# Fitting an antibody to a bacterial carrier protein

A serine flanked by aspartate and threonine is the landmark of this site on D-alanine--poly(phosphoribitol) ligase subunit 2 from Actinomycetes. In carrier proteins of this family, that serine bears the phosphopantetheine arm.

Target sequence: MSAAAVHDRVREFVLDSLLLGDADRMPADDDSLLESGVIDSTGILELIEFLEEAFGVHVADDETVPGNLDGINRVVAYVARKQS

Starting antibody Fv: VH: DVQLQESGPSLVKPSQTLSLTCSVTGDFGWFGDWSWIRKFPGNRLEYMGYVSDGGRTNYNPSLKSRISITRDTSKNQYYLDLNSVTTEDTATYYCANDLILYWGQGTLVTVSA VL: DIVLTQSPATLSVTPGNSVSLSCRASQSIGTKLHWYQQKSHESPRLLIKFASKSESGIPSRFSGSGSGTDFTLSINSVETEDFGMYFCQQFGSTPYTFGGGTKLEIK

Computed backbone of the complex, before any changes:
Amino acid sequence: MSAAAVHDRVREFVLDSLLLGDADRMPADDDSLLESGVIDSTGILELIEFLEEAFGVHVADDETVPGNLDGINRVVAYVARKQS
Amino acid sequence: DVQLQESGPSLVKPSQTLSLTCSVTGDFGWFGDWSWIRKFPGNRLEYMGYVSDGGRTNYNPSLKSRISITRDTSKNQYYLDLNSVTTEDTATYYCANDLILYWGQGTLVTVSA
Amino acid sequence: DIVLTQSPATLSVTPGNSVSLSCRASQSIGTKLHWYQQKSHESPRLLIKFASKSESGIPSRFSGSGSGTDFTLSINSVETEDFGMYFCQQFGSTPYTFGGGTKLEIK
């Protein structure tokens, strides 16, 4: 799946599942999801489940780190690494 | 490869503040929500609250006036303070990370005169 | 607060038989429910996340099902190491809450 397609799906998940449609709260792609208040630990667990189901990747416990998951661009880059 | 270990007093007198430390070891960073959960005699579990990596807190409303959860990232530790304890606060206290869903070993705290 | 009602409170079983443990939520939580096992003097161990997703390293005899308000933990061919307490936990609404637990014991 292309990086642009992954990016679109990740943004859709953030908007629909984490923000419940509140587009005014949508973070910038480089913003921290945790610091911006968009997501908490429960939301990260939901994100992980989404990534595994949508992209067929496995998110290991030692991969659940801010560099991989705490931002839209970080998530997209992480998925790209897992899919190669 | 994350380990959580609770430490603090095993006996606290009524009206005092119960203070516990969770020491975190392992290569995981400071990611997620860091929580305290307690288990009362009779096996009832209560989620007490958390502090996030950004310092935001969420406390169980039943404890809101008495509870404080704080962290010291330089020491890889986070803390529970529970004010004005009574014998009803006797429980085993666990620290946990809500992202990796891993719990410490637990520490029994008895509140007794 | 969302109340989780676990039943039965105690379940006595002969090893080799299969059992089902129930957790019912006072309002819909979708699939936002975890199952934990806790043996004496141990910390809780995650078995099932999101109602049906087995945690890595958990024996395949454990499975979870359900959504909304009705959830089941199934243990096929119970082994002696499985005896202990089982708790459900919801994370659909703060404050997060736990069920009262089911004690699984040898018959």
């Amino acid at each position: 799946m292309s990086a642009a397609a992954v990016h679109d799906r990740v943004r859709e998940f953030v908007l629909d599942s984490l923000l419940l449609g509140d587009a005014d709260r949508m973070p910038a792609d480089d913003d921290s999801l945790l610091e911006s208040g968009v997501i908490d630990s429960t939301g990260i667990l939901e994100l992980i489940e989404f990534l595994e189901e949508a992209f067929g990747v496995h998110v290991a416990d030692d991969e659940t780190v801010p560099g991989n998951l705490d931002g839209i661009n970080r998530v997209v880059a992480y998925v790209a690494r897992k899919q190669s | 490869d994350v380990q959580l270990q609770e430490s603090g007093p095993s006996l606290v007198k009524p009206s005092q503040t119960l203070s516990l430390t969770c020491s975190v070891t392992g290569d995981f960073g400071w990611f997620g929500d860091w929580s305290w959960i307690r288990k009362f005699p009779g096996n009832r579990l209560e989620y007490m609250g958390y502090v996030s990596d950004g310092g935001r807190t969420n406390y169980n409303p039943s404890l809101k006036s008495r509870i404080s959860i704080t962290r010291d990232t330089s020491k890889n530790q986070y803390y529970l303070d529970l004010n004005s304890v009574t014998t009803e606060d006797t429980a085993t206290y666990y620290c946990a990370n809500d992202l990796i869903l891993y719990w410490g070993q637990g520490t029994l705290v008895t509140v007794s005169a | 607060d969302i109340v989780l009602t676990q039943s039965p409170a105690t379940l006595s079983v002969t090893p080799g038989n299969s059992v089902s443990l129930s957790c019912r939520a006072s309002q819909s939580i979708g699939t936002k429910l975890h199952w934990y096992q806790q043996k004496s003097h141990e910390s809780p161990r995650l078995l099932i996340k999101f109602a049906s997703k087995s945690e890595s390293g958990i024996p395949s005899r454990f499975s979870g099902s359900g959504s909304g308000t009705d959830f089941t933990l199934s243990i096929n061919s119970v082994e002696t190491e499985d005896f202990g307490m089982y708790f459900c936990q919801q994370f659909g609404s703060t404050p997060y809450t736990f069920g009262g637990g089911t004690k699984l014991e040898i018959k």

None of these antibodies has been made or assayed; structures and binding effects alike are computed. HC and LC mark the antibody's heavy and light chains, and residues with neither label belong to the target. Numbering runs sequentially along each chain and follows no antibody scheme.

In the starting model, HC Asp33 hydrogen-bonds to the landmark Ser41, HC Phe31 and HC Leu99 cover hydrophobic surface, and LC Lys32 and LC Lys53 pair with target glutamates. Each mutant is built from and compared with the best design so far, the incumbent.

## 1. HC Phe28 and HC Gly54

The first mutant changes HC phenylalanine 28 to methionine and HC glycine 54 to asparagine. The phenylalanine grazes Val65, and the glycine has no lasting contact.

Against the target, this mutant is predicted to perform on par with the starting design, which stays the incumbent. HC Asn54 hydrogen-bonds to the Leu34 backbone, while HC Met28 finds no regular partner. The effects may be small or may cancel.

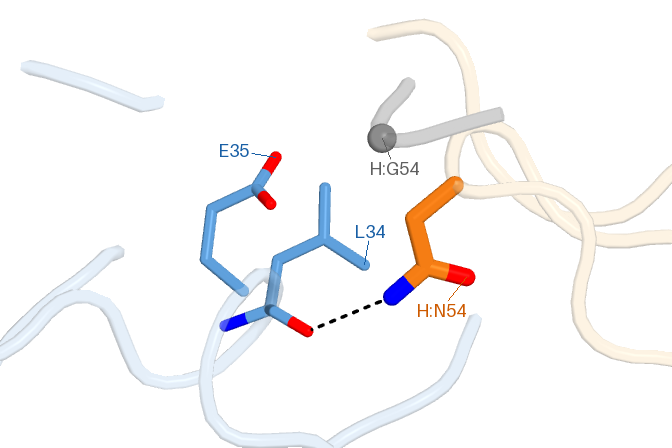
HC glycine 54 to asparagine beside Leu34 and Glu35, with the old residue gray, the new one orange and target residues blue. Throughout, dashed lines are the polar contacts of just the one model drawn; the text goes by what most predictions agree on, which may be fewer bonds.

## 2. HC Leu99

Mutating HC leucine 99 to isoleucine reshapes a side chain that rests against Ile44 and Leu45.

The prediction is that binding is essentially unchanged, so the incumbent stays. HC Ile99 keeps Ile44 and trades Leu45 for Ser41. An equally large hydrophobic residue apparently fills the space about as well.

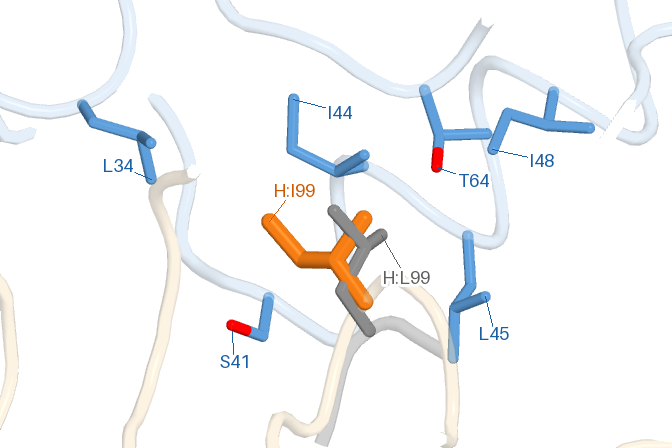
HC leucine 99 to isoleucine, near Ser41, Ile44 and Leu45.

## 3. HC Gly54 and HC Leu99

This mutant pairs HC glycine 54 to serine with HC leucine 99 to glycine. Only the leucine has steady partners, Ile44 and Leu45.

Predicted affinity falls sharply, and the pair is dropped. No reliable bound structure emerges. Removing the leucine side chain plausibly leaves a hydrophobic patch uncovered, though the serine's share is unknown.

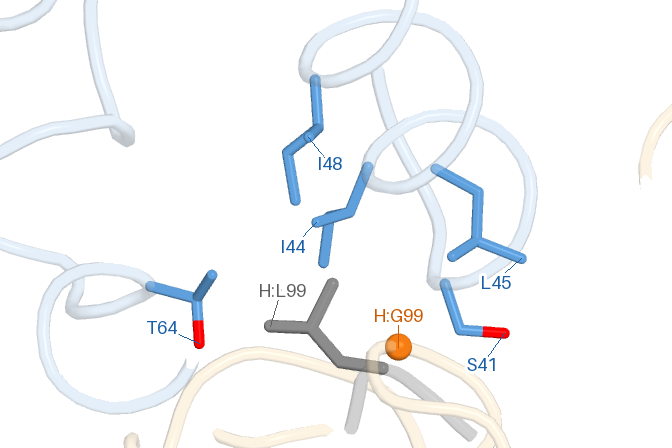
HC leucine 99 to glycine, with Ser41, Ile44 and Leu45.

## 4. HC Trp30

Changing HC tryptophan 30 to valine shrinks a CDR-H1 residue that has no consistent contact with the target.

With valine in place, the antibody is expected to grip far more tightly, and this mutant becomes the incumbent. HC Val30 only brushes Thr64, but HC Ile100 now meets Thr64 and HC Tyr102 meets Asp61, while HC Phe31 leaves Ile44. Removing the bulky ring may let the loops settle differently, so even a residue without contacts deserves attention.

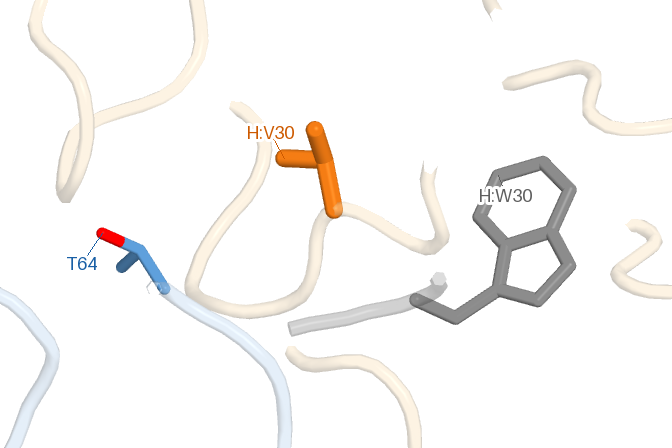
HC tryptophan 30 to valine near Thr64, with the old antibody laid onto the new pose.

## 5. HC Leu99 and LC Ser56

Here HC leucine 99 to asparagine accompanies LC serine 56 to phenylalanine. The leucine lies against Ile44, Leu45 and Thr64; the serine has no stable partner.

The mutant performs far worse in the prediction and is set aside. Its placement on the target is uncertain. A polar amide probably suits the hydrophobic patch poorly, but the phenylalanine could also contribute.

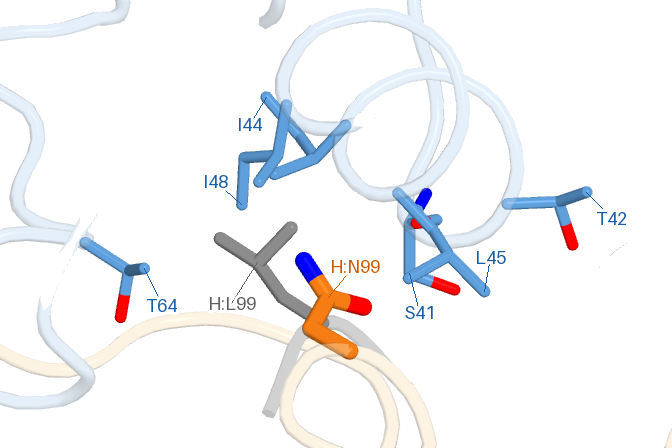
HC leucine 99 to asparagine, near Ile44, Leu45 and Thr64.

## 6. HC Gly32

Mutating HC glycine 32 to tyrosine adds a large ring where the loop skims Leu34 and Ser41.

The expectation is that this greatly weakens binding, so glycine stays. With no dependable model of the complex, the cause is a guess: there may be no room for the ring, or the loop may need a backbone shape that glycine adopts easily.

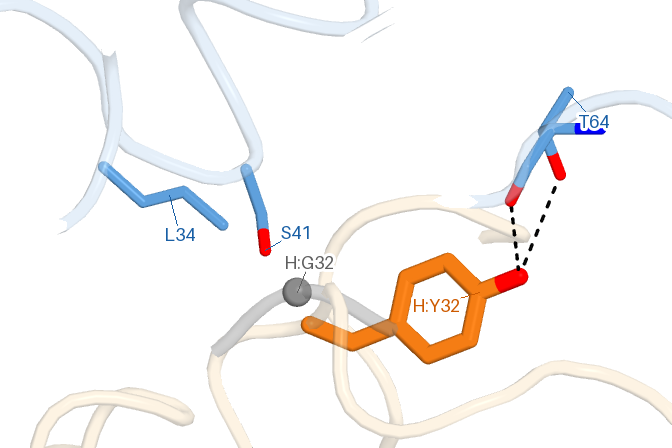
HC glycine 32 to tyrosine, with Leu34, Ser41 and Thr64.

## 7. HC Gly54

This mutant takes HC glycine 54 to tyrosine. In the incumbent, the glycine's backbone hydrogen-bonds to Glu35.

Computed affinity improves, and the tyrosine is carried forward. HC Tyr54 lies against Leu34 and Glu35 and hydrogen-bonds to Ser32 and Asp70, while HC Leu99 loses Thr64. Tyrosine likely suits these target loops because its ring covers surface while its hydroxyl reaches polar groups.

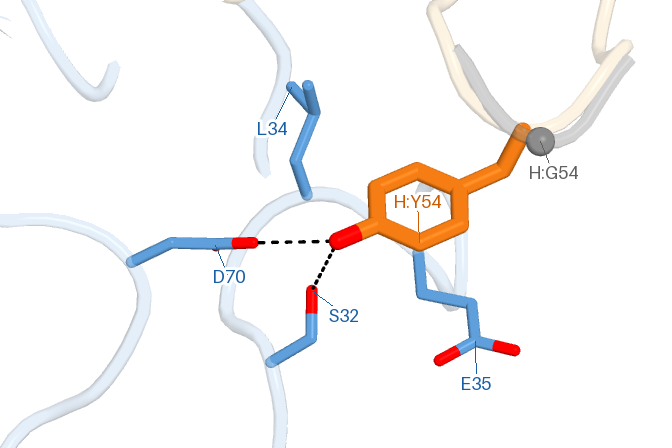
HC glycine 54 to tyrosine, among Ser32, Leu34, Glu35 and Asp70.

## 8. LC Phe50

Changing LC phenylalanine 50 to tyrosine adds a hydroxyl to a ring that sits on Leu45, Glu46 and Glu49.

Once it is added, the antibody is predicted to hold the target more loosely, so phenylalanine remains. LC Tyr50 keeps Leu45 and Glu49 but loses Glu46, and HC Leu99 regains Thor64. The hydroxyl gains no hydrogen bond to the target and may nudge the ring out of place.

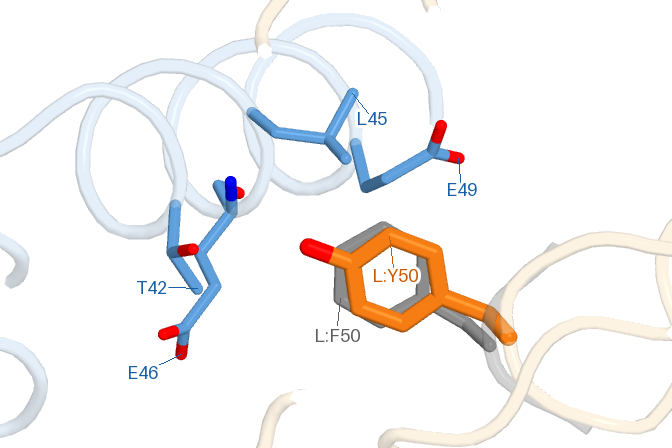
LC phenylalanine 50 to tyrosine, beside Leu45, Glu46 and Glu49.

## 9. HC Phe31, LC His34 and LC Thr94

The mutations are HC phenylalanine 31 to leucine, LC histidine 34 to arginine and LC threonine 94 to leucine. The phenylalanine contacts Leu34, Thr64, Val65, Pro66, Leu69 and Asp70. The histidine grazes Leu45, and the threonine has no persistent contact.

In the model, this mutant outperforms the incumbent and replaces it. HC Leu31 gives up Leu69 and Asp70 but forms a backbone-to-backbone hydrogen bond with Thr64. LC Arg34 and LC Leu94 engage the target no more than their predecessors. HC Arg56 gains a hydrogen bond to the Glu35 backbone, while the HC Asp33 backbone loses its bond to Ser41 and HC Ile100 leaves Thr64. The smaller HC Leu31 may let the backbones approach, but no single mutation can be credited.

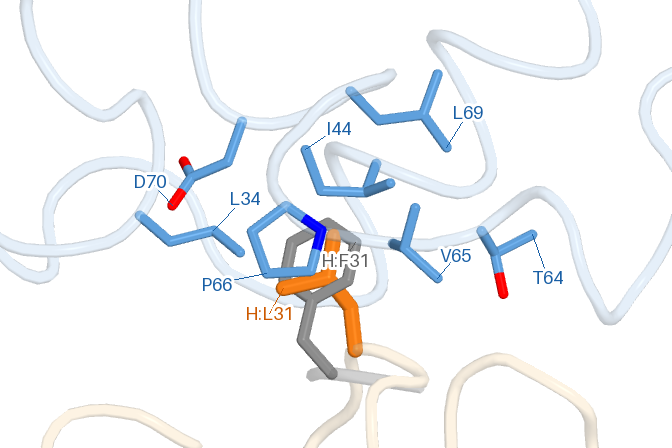
HC phenylalanine 31 to leucine, with Leu34, Thr64, Val65 and Pro66.

## 10. HC Tyr54, HC Leu99 and LC Phe50

This mutant combines HC tyrosine 54 to tryptophan, HC leucine 99 to alanine and LC phenylalanine 50 to histidine. The tyrosine engages Ser32, Leu34, Glu35 and Asp70; the leucine, Ile44 and Leu45; the phenylalanine, Leu45, Glu46 and Glu49.

The forecast is much weaker binding, and the incumbent stands. No trustworthy bound arrangement is found. Each mutation disturbs an established contact, so any or all could be responsible.

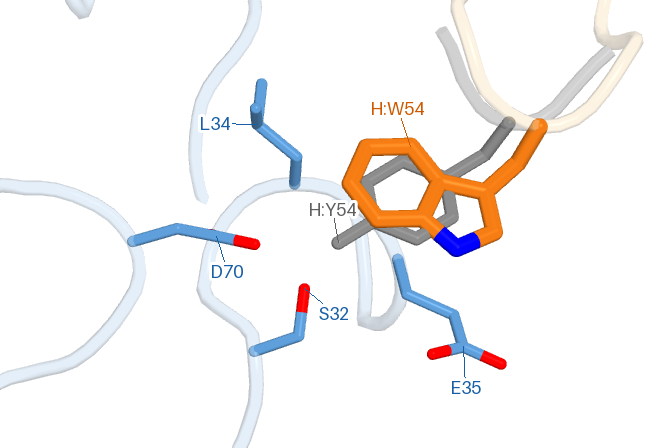
HC tyrosine 54 to tryptophan, near Ser32, Leu34, Glu35 and Asp70.

## 11. HC Asp98

Mutating HC aspartate 98 to phenylalanine replaces a charged CDR-H3 residue that lightly touches Ser41 and Leu45.

Modelled affinity drops steeply, and aspartate is kept. HC Phe98 only grazes Leu45. Other residues gain packing on Thr64 and Leu45, but HC Asp33 loses part of its hold on Ser41, and HC Tyr54 loses its hydrogen bond to Ser32. The aspartate may help position the surrounding loops.

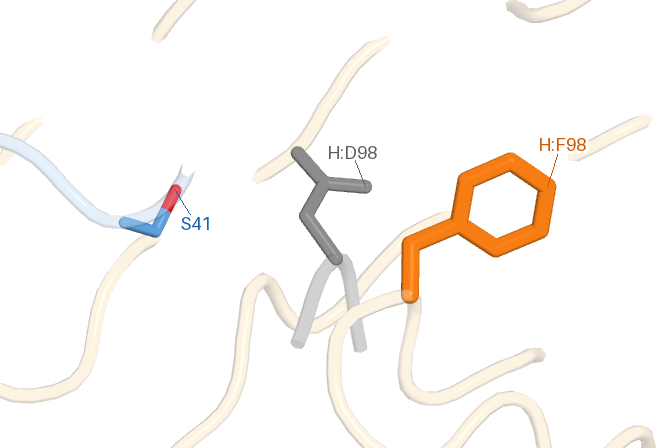
HC aspartate 98 to phenylalanine, beside Ser41.

## 12. HC Tyr54

Changing HC tyrosine 54 to lysine removes the residue that covers Leu34 and Glu35 and bonds to Ser32 and Asp70.

With lysine there, the antibody is expected to grip far more loosely, so tyrosine stays. HC Lys54 forms a salt bridge with Glu35 but abandons the other partners, and HC Leu31, HC Asp33 and HC Arg56 also lose contacts. A charge pair apparently cannot replace the tyrosine's broader fit.

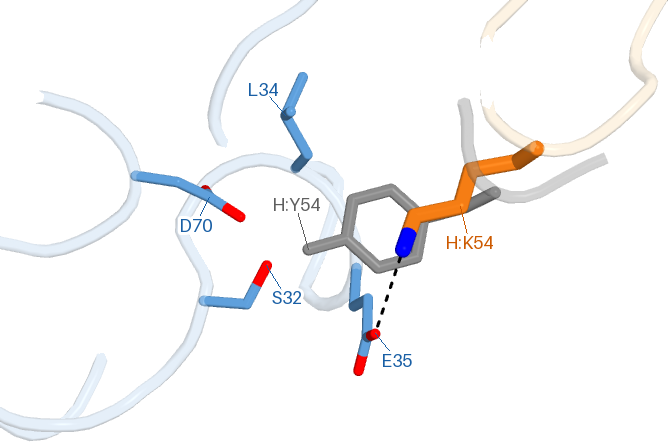
HC tyrosine 54 to lysine, with Ser32, Leu34, Glu35 and Asp70.

## 13. LC Phe91 and LC Tyr96

Together, LC phenylalanine 91 to tyrosine and LC tyrosine 96 to phenylalanine move a hydroxyl between rings. LC Phe91 presses on Thr42, and LC Tyr96 hydrogen-bonds to it.

Against the target, the mutant is computed to perform far worse, and it is discarded. LC Tyr91 still meets Thr42, but LC Phe96 cannot form the hydrogen bond. HC Tyr54 loses Ser32, and HC Arg56 shifts its contacts. The missing Thr42 bond is a likely cause, although neither mutation is tried alone.

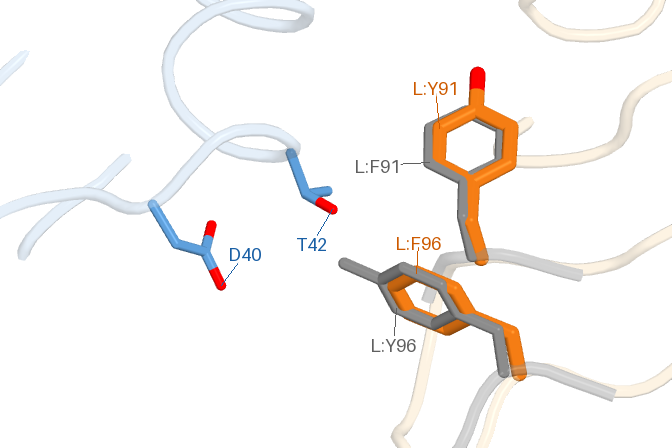
LC phenylalanine 91 to tyrosine and LC tyrosine 96 to phenylalanine, near Asp40 and Thr42.

## 14. HC Asp98

Mutating HC aspartate 98 to isoleucine puts a branched hydrocarbon where the aspartate skims Ser41 and Leu45.

The prediction is that binding weakens greatly, leaving the incumbent in place. HC Ile98 brushes only Leu45. LC Phe91 gains Leu45, but HC Tyr54 loses Ser32 and HC Arg56 loses Ser36 and Gly37. The resemblance to mutant 11 suggests that losing the carboxylate matters more than the replacement's shape.

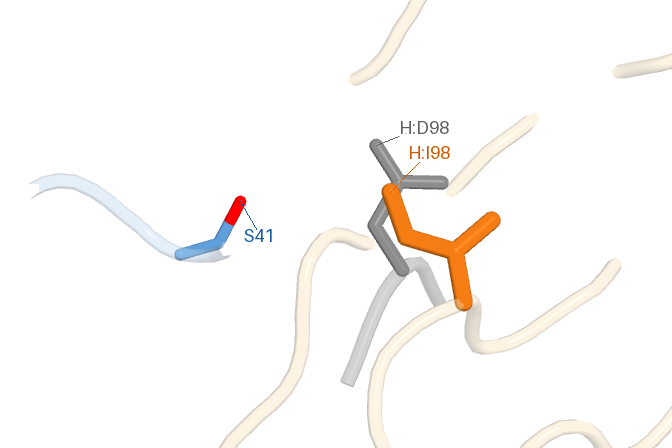
HC aspartate 98 to isoleucine, beside Ser41.

## 15. LC Lys53

This mutant takes LC lysine 53 to tyrosine. The lysine forms salt bridges with Glu49 and Glu52.

Predicted affinity worsens, and lysine is retained. LC Tyr53 leans on Glu49 but has no charge to pair with either glutamate. This acidic helix face seems to prefer a positive partner.

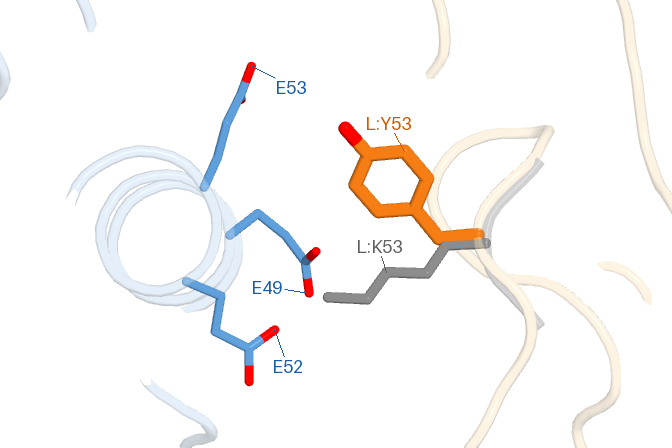
LC lysine 53 to tyrosine, with Glu49, Glu52 and Glu53.

## 16. HC Leu99 and LC Ser52

Here HC leucine 99 to isoleucine comes with LC serine 52 to lysine. The leucine contacts Ile44 and Leu45, while the serine has no regular partner.

With both mutations, the antibody is predicted to grip more tightly and becomes the incumbent. HC Ile99 sits against Ser41 and Ile44, and LC Lys52 makes no lasting contact. Elsewhere, HC Leu31 reaches Leu69, HC Ile100 reaches Thr64 and LC Lys32 reaches Thr42. Isoleucine made little difference in mutant 2, so the lysine may help by attracting the acidic target from a distance. The background has since changed, however, and the credit remains unresolved.

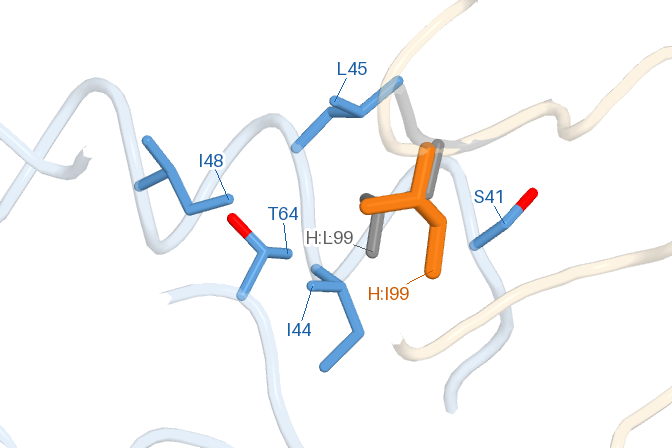
HC leucine 99 to isoleucine, among Ser41, Ile44, Leu45 and Thr64.

## 17. HC Asp98

The mutation HC aspartate 98 to phenylalanine is now made in the new incumbent, where the aspartate still grazes Ser41 and Leu45.

The mutant performs far worse in the model and is not kept. HC Phe98 merely skims Leu45. LC Phe91 gains Leu45, but HC Tyr54 loses Ser32, HC Arg56 loses Gly37 and LC Lys53 loses its salt bridge to Glu49. Such scattered losses again suggest a supporting role for the aspartate.

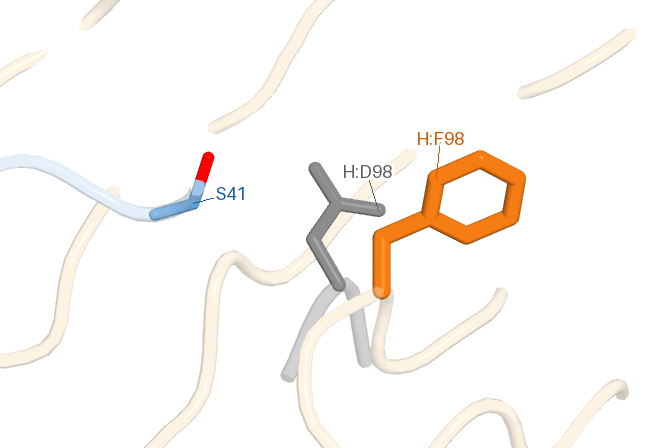
HC aspartate 98 to phenylalanine, shown with Ser41.

## 18. HC Asp33

Changing HC aspartate 33 to alanine trims a side chain that lies against Ser41 and hydrogen-bonds to it.

The expectation is much weaker binding, so aspartate stays. HC Ala33 hardly reaches Ser41, and HC Tyr54 and HC Arg56 lose hydrogen bonds, despite new packing elsewhere on Ile44 and Leu45. The bond to Ser41 probably helps align the heavy chain.

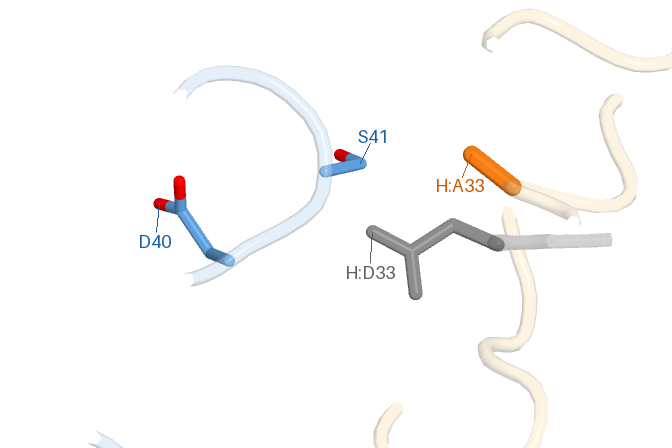
HC aspartate 33 to alanine, near Asp40 and Ser41.

## The best design and what the target wants

Mutant 16 is the best overall and is predicted to bind far better than the start, with a confidently modelled interface. Its new residues are HC Val30, HC Leu31, HC Tyr54, HC Ile99, LC Arg34, LC Lys52 and LC Leu94.

Final sequence: VH: DVQLQESGPSLVKPSQTLSLTCSVTGDFGVLGDWSWIRKFPGNRLEYMGYVSDYGRTNYNPSLKSRISITRDTSKNQYYLDLNSVTTEDTATYYCANDIILYWGQGTLVTVSA VL: DIVLTQSPATLSVTPGNSVSLSCRASQSIGTKLRWYQQKSHESPRLLIKFAKKSESGIPSRFSGSGSGTDFTLSINSVETEDFGMYFCQQFGSLPYTFGGGTKLEIK

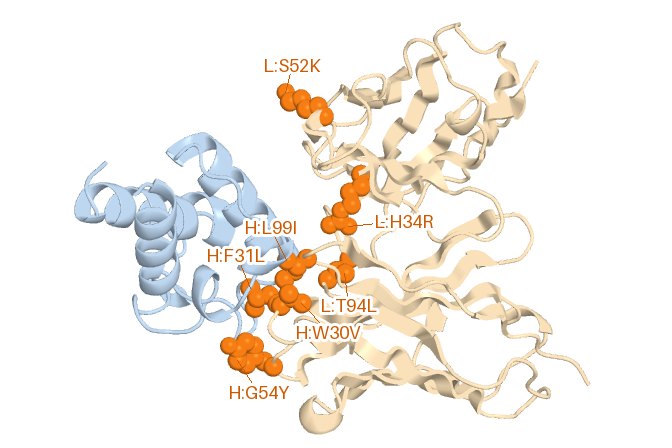
The whole final complex, with the target pale blue, the antibody pale orange and the side chains that differ from the start as orange spheres.

At the center of the site, the predictions favor specific polar partners: HC Asp33 for Ser41 and LC Tyr96 for Thr42, with HC Asp98 in apparent support. Around Ile44 and Leu45, they favor leucine or isoleucine at HC 99 and phenylalanine at LC 50.

For the target's loops, they favor tyrosine at HC 54, which both packs and hydrogen-bonds, while HC Arg56 bonds to the neighboring backbone and HC Leu31 covers Thr64 through Pro66. Nearby, HC 30 and HC 32 fare better small. The acidic helix suits positive charge, with LC Lys32 facing Glu46 and LC Lys53 facing Glu49 and Glu52.

The predictions argue against large rings at HC 30 or HC 32, hydrophobic replacements for the aspartates at HC 33 and HC 98, lysine at HC 54, and tyrosine at LC 50 or LC 53. Small or polar residues at HC 99 and removal of the LC Tyr96 hydroxyl also look unfavorable, though they appear only alongside other mutations. In these models, extra hydrophobic contact does not make up for disrupting the polar network around Ser41.